# Swaps in a minibinder against 1,4-dihydroxy-2-naphthoyl-CoA hydrolase

A loop lysine, preceded by two glycines, is the landmark of this site on the target, 1,4-dihydroxy-2-naphthoyl-CoA hydrolase from Pseudomonadota.

Target sequence: MTQKAYETPIDIRYRDTDSMGHVSSPIYYDYMQSAYLEYMHDLLKLPKSEKLPHIMVKTSCDYVSQALYGDHLVVLSRVTKFGGKSFEMQHEMRLGDADGRVVANAASTHVMFDYEKQATYPVPDEFKTAVAALQEPVAMHEPA

Starting binder, 78 residues: GVFSSERELEEMIEMLQAMLMAYQYLKRDLEEAGDDDREELEEELEDIREHFQEVFEQARENGFDNEEVEELYEAFNQ

Backbone model:
């Protein structure tokens, strides 16, 4: 079964693009960061003024095709793996909507960290449950 | 833009700082870990160490001769 993704719309600004009109490669990391923030603030029900209790410790981005000023992107984010004190995410960036052309594929890894206590903590079971609920596929199959 | 290499360096430094911070806290956790937690912590630490090395090497390959990058490397390997 295919898990649902959290969708973050991105409006490409003119300042995101270079002289050829293409979104500059470093800017895609900003889009991934925005998608991570939107997903996690929604999932954890934290106001955006509150720092998320994670340290982002790994990022990568594979550039697949170009995007231009005036295009609309959607970032499709999934938590793909839980460690003991960390989790991994995949961020697929598509043109227009969830079925659009792939523009970029990014990934990130985050360590659980309580900034007030200055300590790591295990991935909470309620976090895993919340992720599973948000990413739960619609039941498409007949009963066995 | 015109100064993209400066932005790349700043992003590399921020990532190295984040990895160092996470690494240091996870190492402290490992010192107090029970048997059930030790293997997962060791895997997480090794993943951070590998990525730290990759980003550090990319910084050197890009010609970023930067004192802060070298200081972060020294701190990480202590």
């Amino acid at each position: 079964m295919t898990q649902k993704a959290y969708e973050t719309p991105i409006d490409i600004r003119y300042r995101d693009t270079d002289s050829m009109g293409h979104v500059s490669s470093p800017i895609y990391y900003d889009y991934m960061q925005s998608a991570y923030l939107e997903y996690m603030h929604d999932l954890l029900k934290l106001p955006k003024s509150e720092k998320l209790p994670h340290i982002m410790v790994k990022t990568s981005c594979d550039y697949v095709s170009q995007a231009l000023y005036g295009d609309h992107l959607v970032v499709l984010s999934r938590v793909t793996k839980f460690g003991g004190k960390s989790f991994e995410m995949q961020h697929e960036m598509r043109l227009g909507d969830a079925d659009g052309r792939v523009v970029a594929n990014a990934a990130s890894t985050h360590v659980m960290f309580d900034y007030e206590k200055q300590a790591t903590y295990p991935v909470p079971d309620e976090f895993k449950t919340a992720v599973a609920a948000l990413q739960e596929p619609v039941a498409m199959h007949e009963p066995a | 833009g015109v100064f993209s290499s400066e932005r790349e360096l700043e992003e590399m430094i921020e990532m190295l700082q984040a990895m160092l911070m996470a690494y240091q806290y996870l190492k402290r956790d490992l010192e107090e870990a029970g048997d059930d937690d030790r293997e997962e912590l060791e895997e997480e630490l090794e993943d951070i160490r590998e990525h730290f090395q990759e980003v550090f090497e990319q910084a050197r390959e890009n010609g970023f001769d930067n004192e802060e990058v070298e200081e972060l490397y020294e701190a990480f390997n202590q």

All structures and outcomes here are computed predictions, untested by experiment. Each variant makes swaps in the template, the best binder so far.

## 1. R7I and D29N

Binder Arg7, in the N-terminal loop, forms a salt bridge with target Asp30. Binder Asp29, in helix 1, bridges to target Lys85 and hydrogen-bonds to Thr120. Is the predicted effect of R7I and D29N on affinity positive, negative, or null?

Strongly negative. No reliable binding pose emerges. Losing both salt bridges is a likely cause, though their shares cannot be separated.

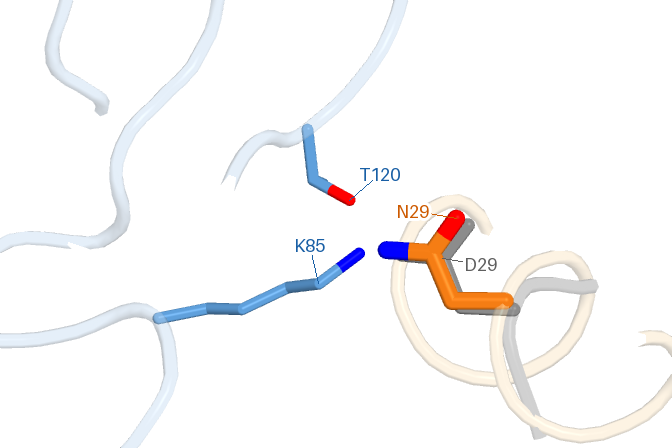
D29N is overlaid on the template's pose near target Lys85 and Thr120, with the old side chain gray, the new one orange and target residues blue. The close-ups each come from a single predicted structure, whose polar contacts are dashed; some don't hold up in repeat predictions, and the text doesn't count them.

## 2. Y25L, L26I and E44K

In helix 1, Tyr25 contacts target Phe113 and Gln118, and Leu26 contacts target Lys85, Val111 and Thr120. In helix 2, Glu44 hydrogen-bonds to the target's Gly84–Ser86 backbone. Would the Y25L, L26I, E44K variant outcompete the template?

No, it is predicted to lose by far, and its placement is uncertain. The swaps may spoil the packing while bringing positive charge near target Lys85.

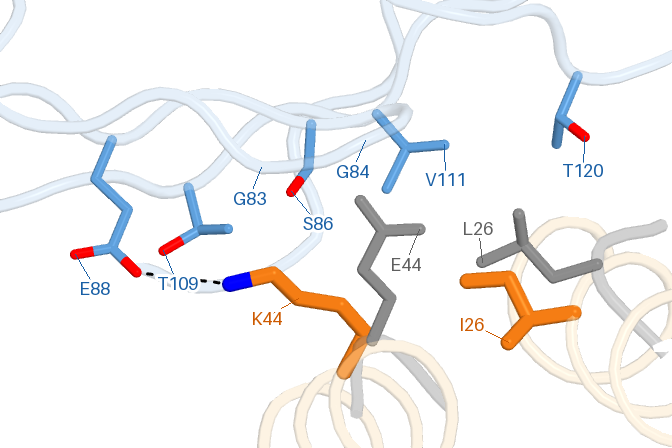
E44K and L26I are shown with target Gly84, Ser86, Glu88, Val111 and Thr120.

## 3. L26W and D29A

Binder Leu26 and Asp29 both meet target Lys85 and Thr120, the first through packing and the second through polar bonds. Should I prioritize L26W with D29A when choosing binders to make?

No, predicted binding falls sharply, leaving no dependable pose. Tryptophan may be too bulky here, and alanine cannot form aspartate's bonds.

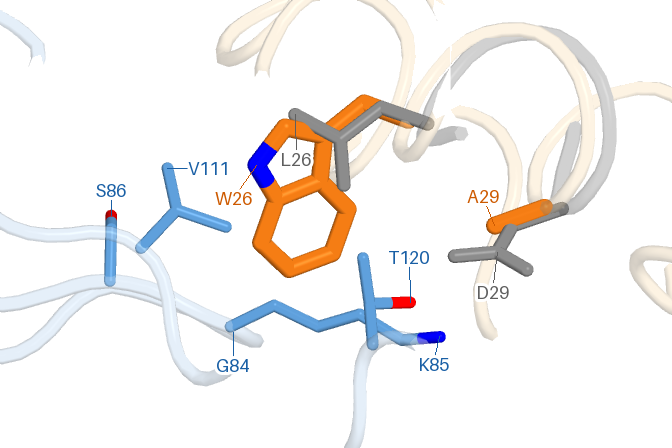
L26W and D29A are overlaid on the template's pose near target Lys85, Val111 and Thr120.

## 4. F3N and R7M

In the binder's loop, Phe3 has no stable partner, while Arg7 pairs with target Asp30. Is weaker binding expected with F3N and R7M?

No, better binding is predicted, and this variant becomes the template. Binder Asn3 rests against target Tyr63, their backbones hydrogen-bonded, and binder Met7 lies on target Tyr29. The binder's Ser4 and Ser5 gain contacts with target Asp62, Ser25 and Tyr29. This broader attachment seems to outweigh the lost salt bridge, though neither swap can be credited alone.

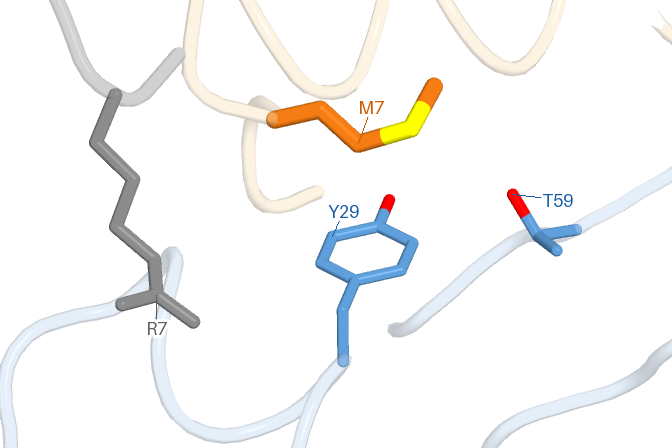
R7M is shown with target Tyr29 and Thr59, the earlier binder overlaid on the variant's pose.

## 5. Y25H, D29H and I48L

Binder Tyr25 meets target Phe113 and Gln118, binder Asp29 pairs with target Lys85, and Ile48 in helix 2 touches target Val57. In predicted binding, is the Y25H, D29H, I48L variant an improvement or a regression?

A large regression. The binder sits differently: neither histidine holds a contact, and its Leu48 now meets target Phe113 and Gln118. Helix 1 has plausibly lost the anchors that set its orientation.

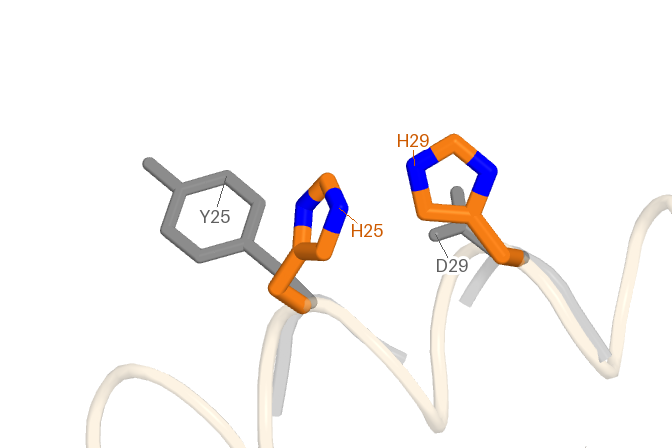
Y25H and D29H are shown with the earlier binder overlaid on the variant's pose and no target residue near enough to draw.

## 6. S5A and E40D

Binder Ser5 touches target Ser25 and bonds through its backbone to target Tyr29 and Cys61. Glu40, in helix 2, grazes target Gly83 and Gly84. Are S5A and E40D good or bad for predicted binding?

Good, and both enter the template. Binder Ala5 keeps serine's contacts and also nestles against target Tyr29 and Cys61. Binder Asp40 settles on target Gly84, and binder Glu43 gains a salt bridge to target Lys81. A methyl group may suit the aromatic neighbor better than a hydroxyl, but either swap could be responsible.

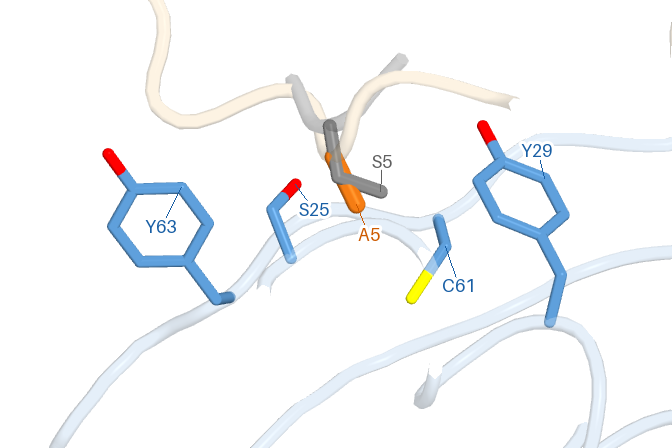
S5A is shown with target Ser25, Tyr29, Cys61 and Tyr63.

## 7. S4E and H51F

Binder Ser4 hydrogen-bonds to target Asp62. His51, in helix 2, leans on target Lys58 and bonds to the Thr59 backbone. Is the predicted effect of S4E and H51F on affinity positive, negative, or null?

Roughly null, so the template stays. Binder Glu4 only skims the target, while binder Phe51 lies against target Lys58 and Thr59. Its packing may offset the lost hydrogen bonds.

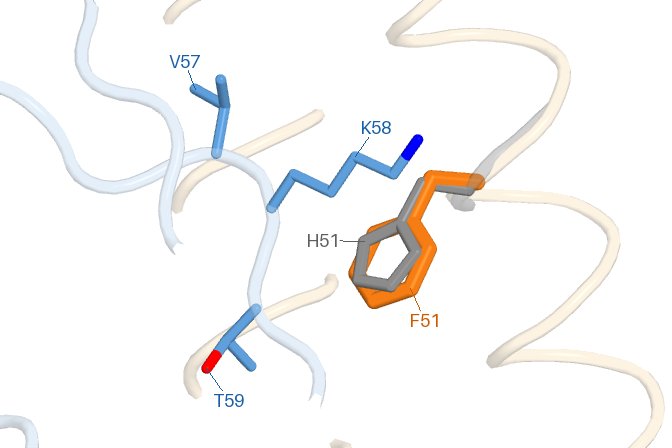
H51F is shown with target Val57, Lys58 and Thr59.

## 8. E6L and M19H

The backbone of binder Glu6 bonds to target Ser25, and Met19 in helix 1 covers target Val57. Would the E6L, M19H variant outcompete the template?

No, it is expected to lose heavily. Both contacts persist, and binder His19 adds a bond to the target's Lys58 backbone. Elsewhere in the binder, Asp47 gains a contact, but Met15, Leu26 and Asp40 each lose some packing. A polar ring against valine may unsettle the helices.

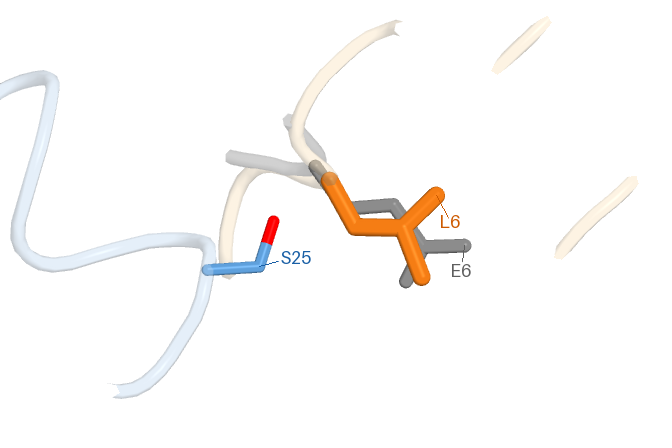
E6L is shown with target Ser25.

## 9. V2A and L26K

Binder Val2, in the loop, has no lasting contact, while binder Leu26 rests on target Val111 and Thr120. Should I prioritize V2A with L26K?

No, modelled binding drops steeply. The pose changes, binder Ala2 stays unengaged, and binder Lys26 merely brushes target Gln118. The cost of burying a charge against valine is the likelier cause.

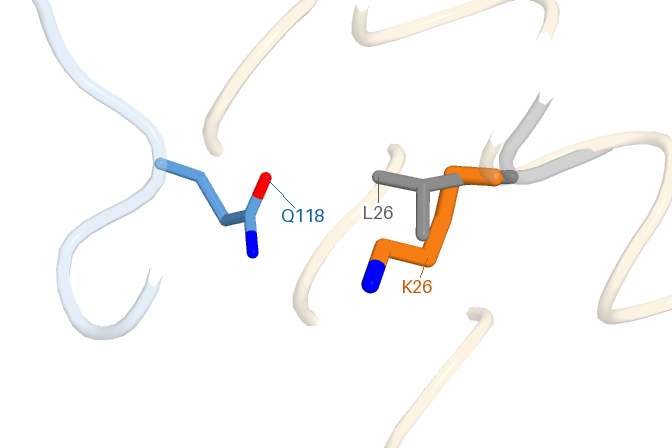
L26K is shown with target Gln118, the earlier binder overlaid on the variant's pose.

## 10. M7I and H51I

Binder Met7 contacts target Tyr29 and Thr59, and binder His51 contacts target Lys58 and Thr59. Is the M7I, H51I variant expected to bind less well than the template?

Yes, far weaker binding is predicted, with no trustworthy pose. Isoleucine branches close to the backbone and may fit poorly at either position. The R7I variant fares similarly, but it too carries another swap.

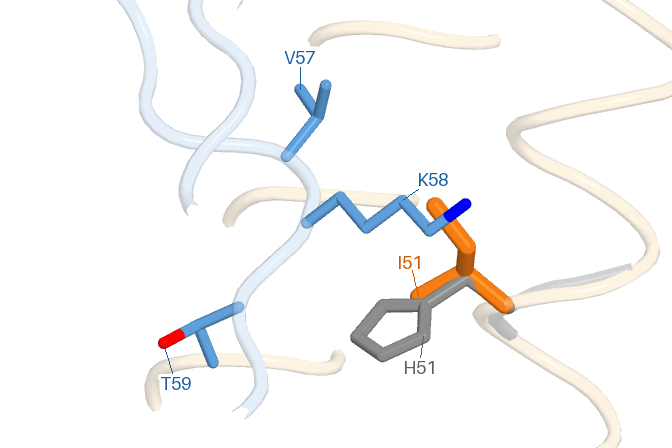
H51I is overlaid on the template's pose near target Val57, Lys58 and Thr59.

## 11. M7L and L26F

Binder Met7 lies on target Tyr29 and Thr59, and binder Leu26 on target Val111 and Thr120. In predicted binding, is the M7L, L26F variant an improvement or a regression?

A large regression. Binder Leu7 keeps only target Tyr29, while binder Phe26 adds target Lys85. The binder's Ala22, Asp40 and Glu43 lose contacts, suggesting that the larger ring may wedge the surfaces apart.

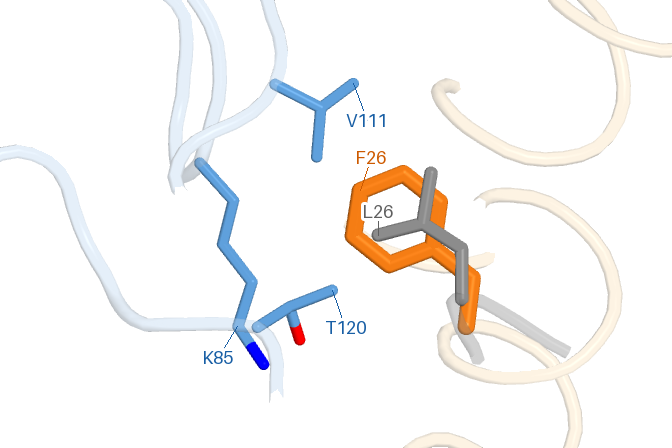
L26F is shown with target Lys85, Val111 and Thr120.

## 12. M21L and Y25F

In helix 1, Met21 touches target Ile55 and Phe113, while Tyr25 lies against target Phe113 and hydrogen-bonds to Gln118. Are M21L and Y25F good or bad for predicted binding?

Neither, and the template stays. Binder Leu21 reaches only target Ile55, and binder Phe25 keeps tyrosine's packing without its hydrogen bond. The ring seems to matter more than the hydroxyl.

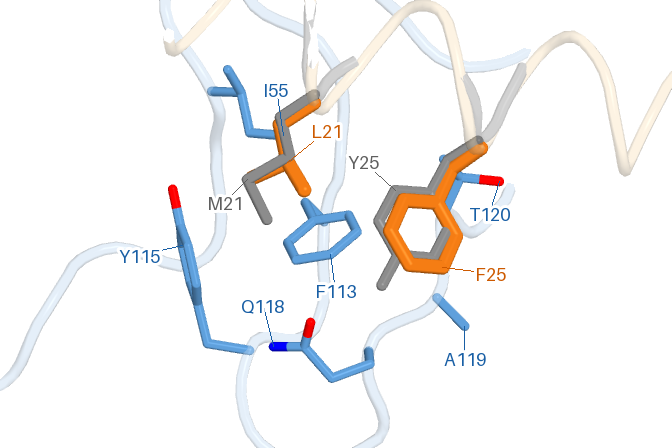
Y25F and M21L are shown with target Ile55, Phe113, Tyr115 and Gln118.

## 13. E11F, E44L and D47S

Glu11 in helix 1 lies near target Asp30, and Asp47 in helix 2 near target Glu88. Binder Glu44 hydrogen-bonds to target Gly84, Lys85 and Ser86. Is the predicted effect of E11F, E44L and D47S on affinity positive, negative, or null?

Positive, and all three join the template. Binder Phe11 fits against target Tyr29, Met56 and Thr59, binder Leu44 meets target Ser86 and Val111, and binder Ser47 grazes target Lys58. Added hydrophobic packing and less repulsion between acids probably outweigh the lost hydrogen bonds and the loss of binder Glu43's salt bridge.

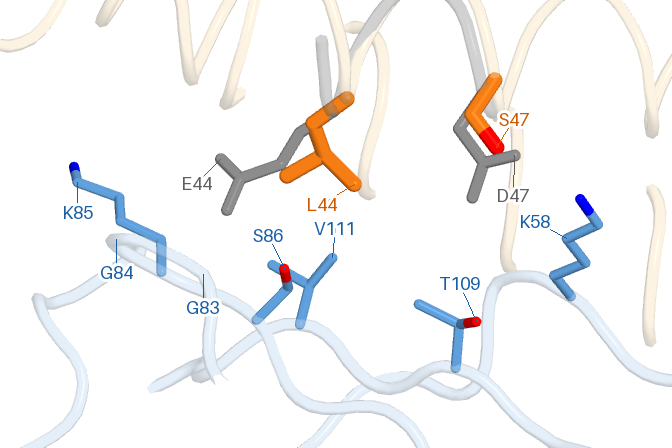
E44L and D47S are shown with target Lys58, Gly84, Lys85, Ser86 and Val111.

## 14. S4E and M21L

Binder Ser4 bonds to target Asp62, and binder Met21 now touches target Ile55, Phe113 and Tyr115. Would the S4E, M21L variant outcompete the template?

Plausibly not; they are predicted to be evenly matched, so the template stays. Binder Glu4 makes only glancing contacts, and binder Leu21 retains just target Ile55. Both swaps again appear tolerated.

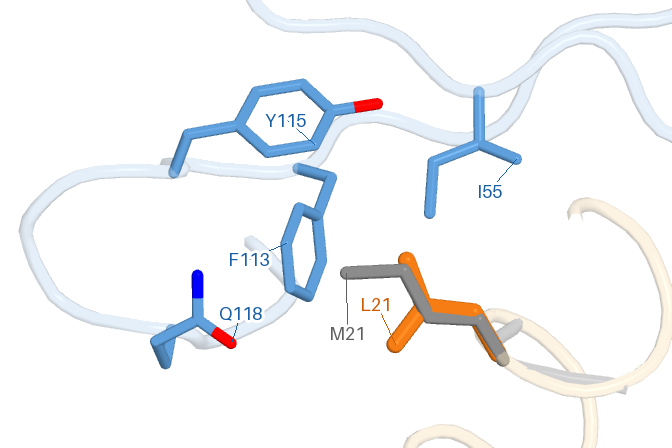
M21L is shown with target Ile55, Phe113, Tyr115 and Gln118.

## 15. S4F, L41Y and H51E

Binder Ser4 bonds to target Asp62, Leu41 in helix 2 brushes target Lys85, and binder His51 meets target Lys58 and Thr59. Should I prioritize S4F, L41Y and H51E?

No, predicted binding falls. Binder Tyr41 gains a hydrogen bond to target Lys85, but the binder's Phe4 and Glu51 only rest against target Asp62 and Lys58. Hydrogen bonds at those two positions are dispensable in variant 7, so the new side chains themselves may fit less well.

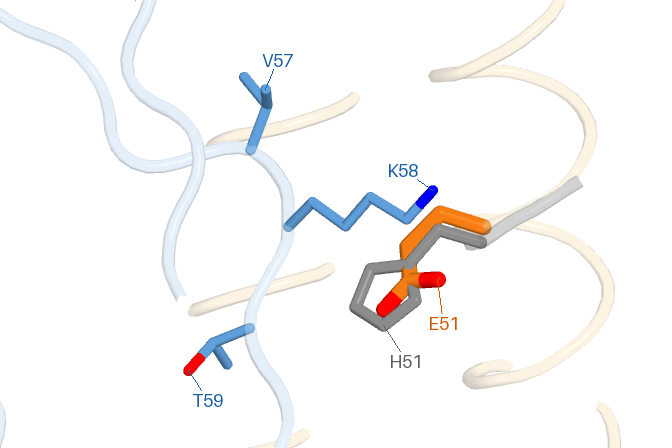
H51E is shown with target Val57, Lys58 and Thr59.

## 16. S4T, E8F and I48K

In the binder's loop, Ser4 bonds to target Asp62 and Glu8 touches target Pro26. Binder Ile48 covers target Val57. Is weaker binding expected with S4T, E8F and I48K?

Yes, much weaker binding is predicted, and no convincing pose is found. Lysine against a hydrophobic valine is a plausible cause, but the loop swaps may contribute.

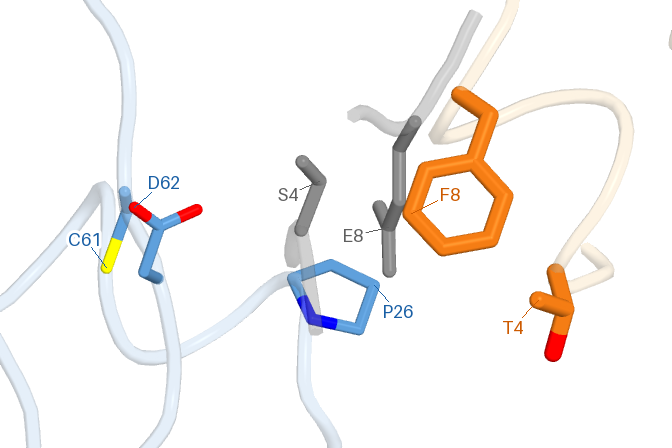
S4T and E8F are overlaid on the template's pose near target Pro26, Cys61 and Asp62.

## What this target wants

Variant 13 is the best design overall and is predicted to bind far better than the start. It carries F3N, S5A, R7M, E11F, E40D, E44L and D47S.

Final sequence: GVNSAEMELEFMIEMLQAMLMAYQYLKRDLEEAGDDDREDLEELLESIREHFQEVFEQARENGFDNEEVEELYEAFNQ

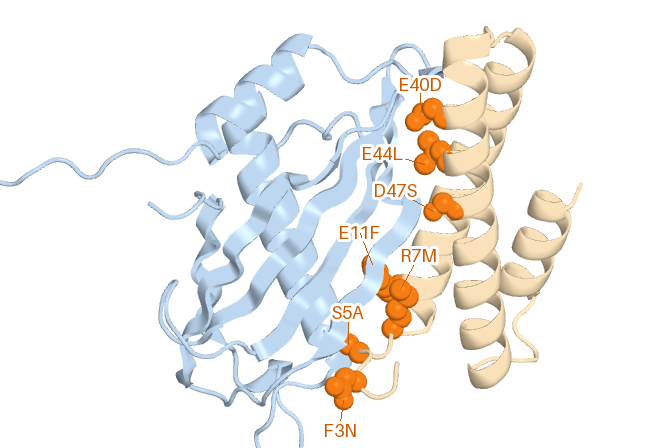
The final complex shows the target in pale blue and the binder in pale orange, with side chains that differ from the start as orange spheres.

The predictions favor a binder loop that pairs its backbone with target Cys61 and Tyr63 through positions 5 and 3. They also favor surrounding target Tyr29 with nonpolar binder side chains: small Ala5, flexible Met7 and aromatic Phe11.

Along the helices, they favor hydrophobic cover for the target's strands. Binder Met15, Met19 and Ile48 gather at target Val57, binder Met21 and Ala22 at target Ile55, and binder Leu26 and Leu44 at target Val111. An aromatic ring at binder position 25, tyrosine or phenylalanine, suits target Phe113. Binder Asp29 supplies an acid for target Lys85, and binder Asp40 bonds to the backbone beside it. The binder appears to tolerate glutamate at 4, leucine at 21 and phenylalanine at 51.

The predictions disfavor variants that remove the binder's Asp29, replace its Leu26, put histidine at 19 or lysine at 44 or 48, or shorten Met7 to a branched residue. Acids facing target Asp30 and Glu88 also seem best avoided. Because every variant combines swaps, each of these single-position preferences remains an inference.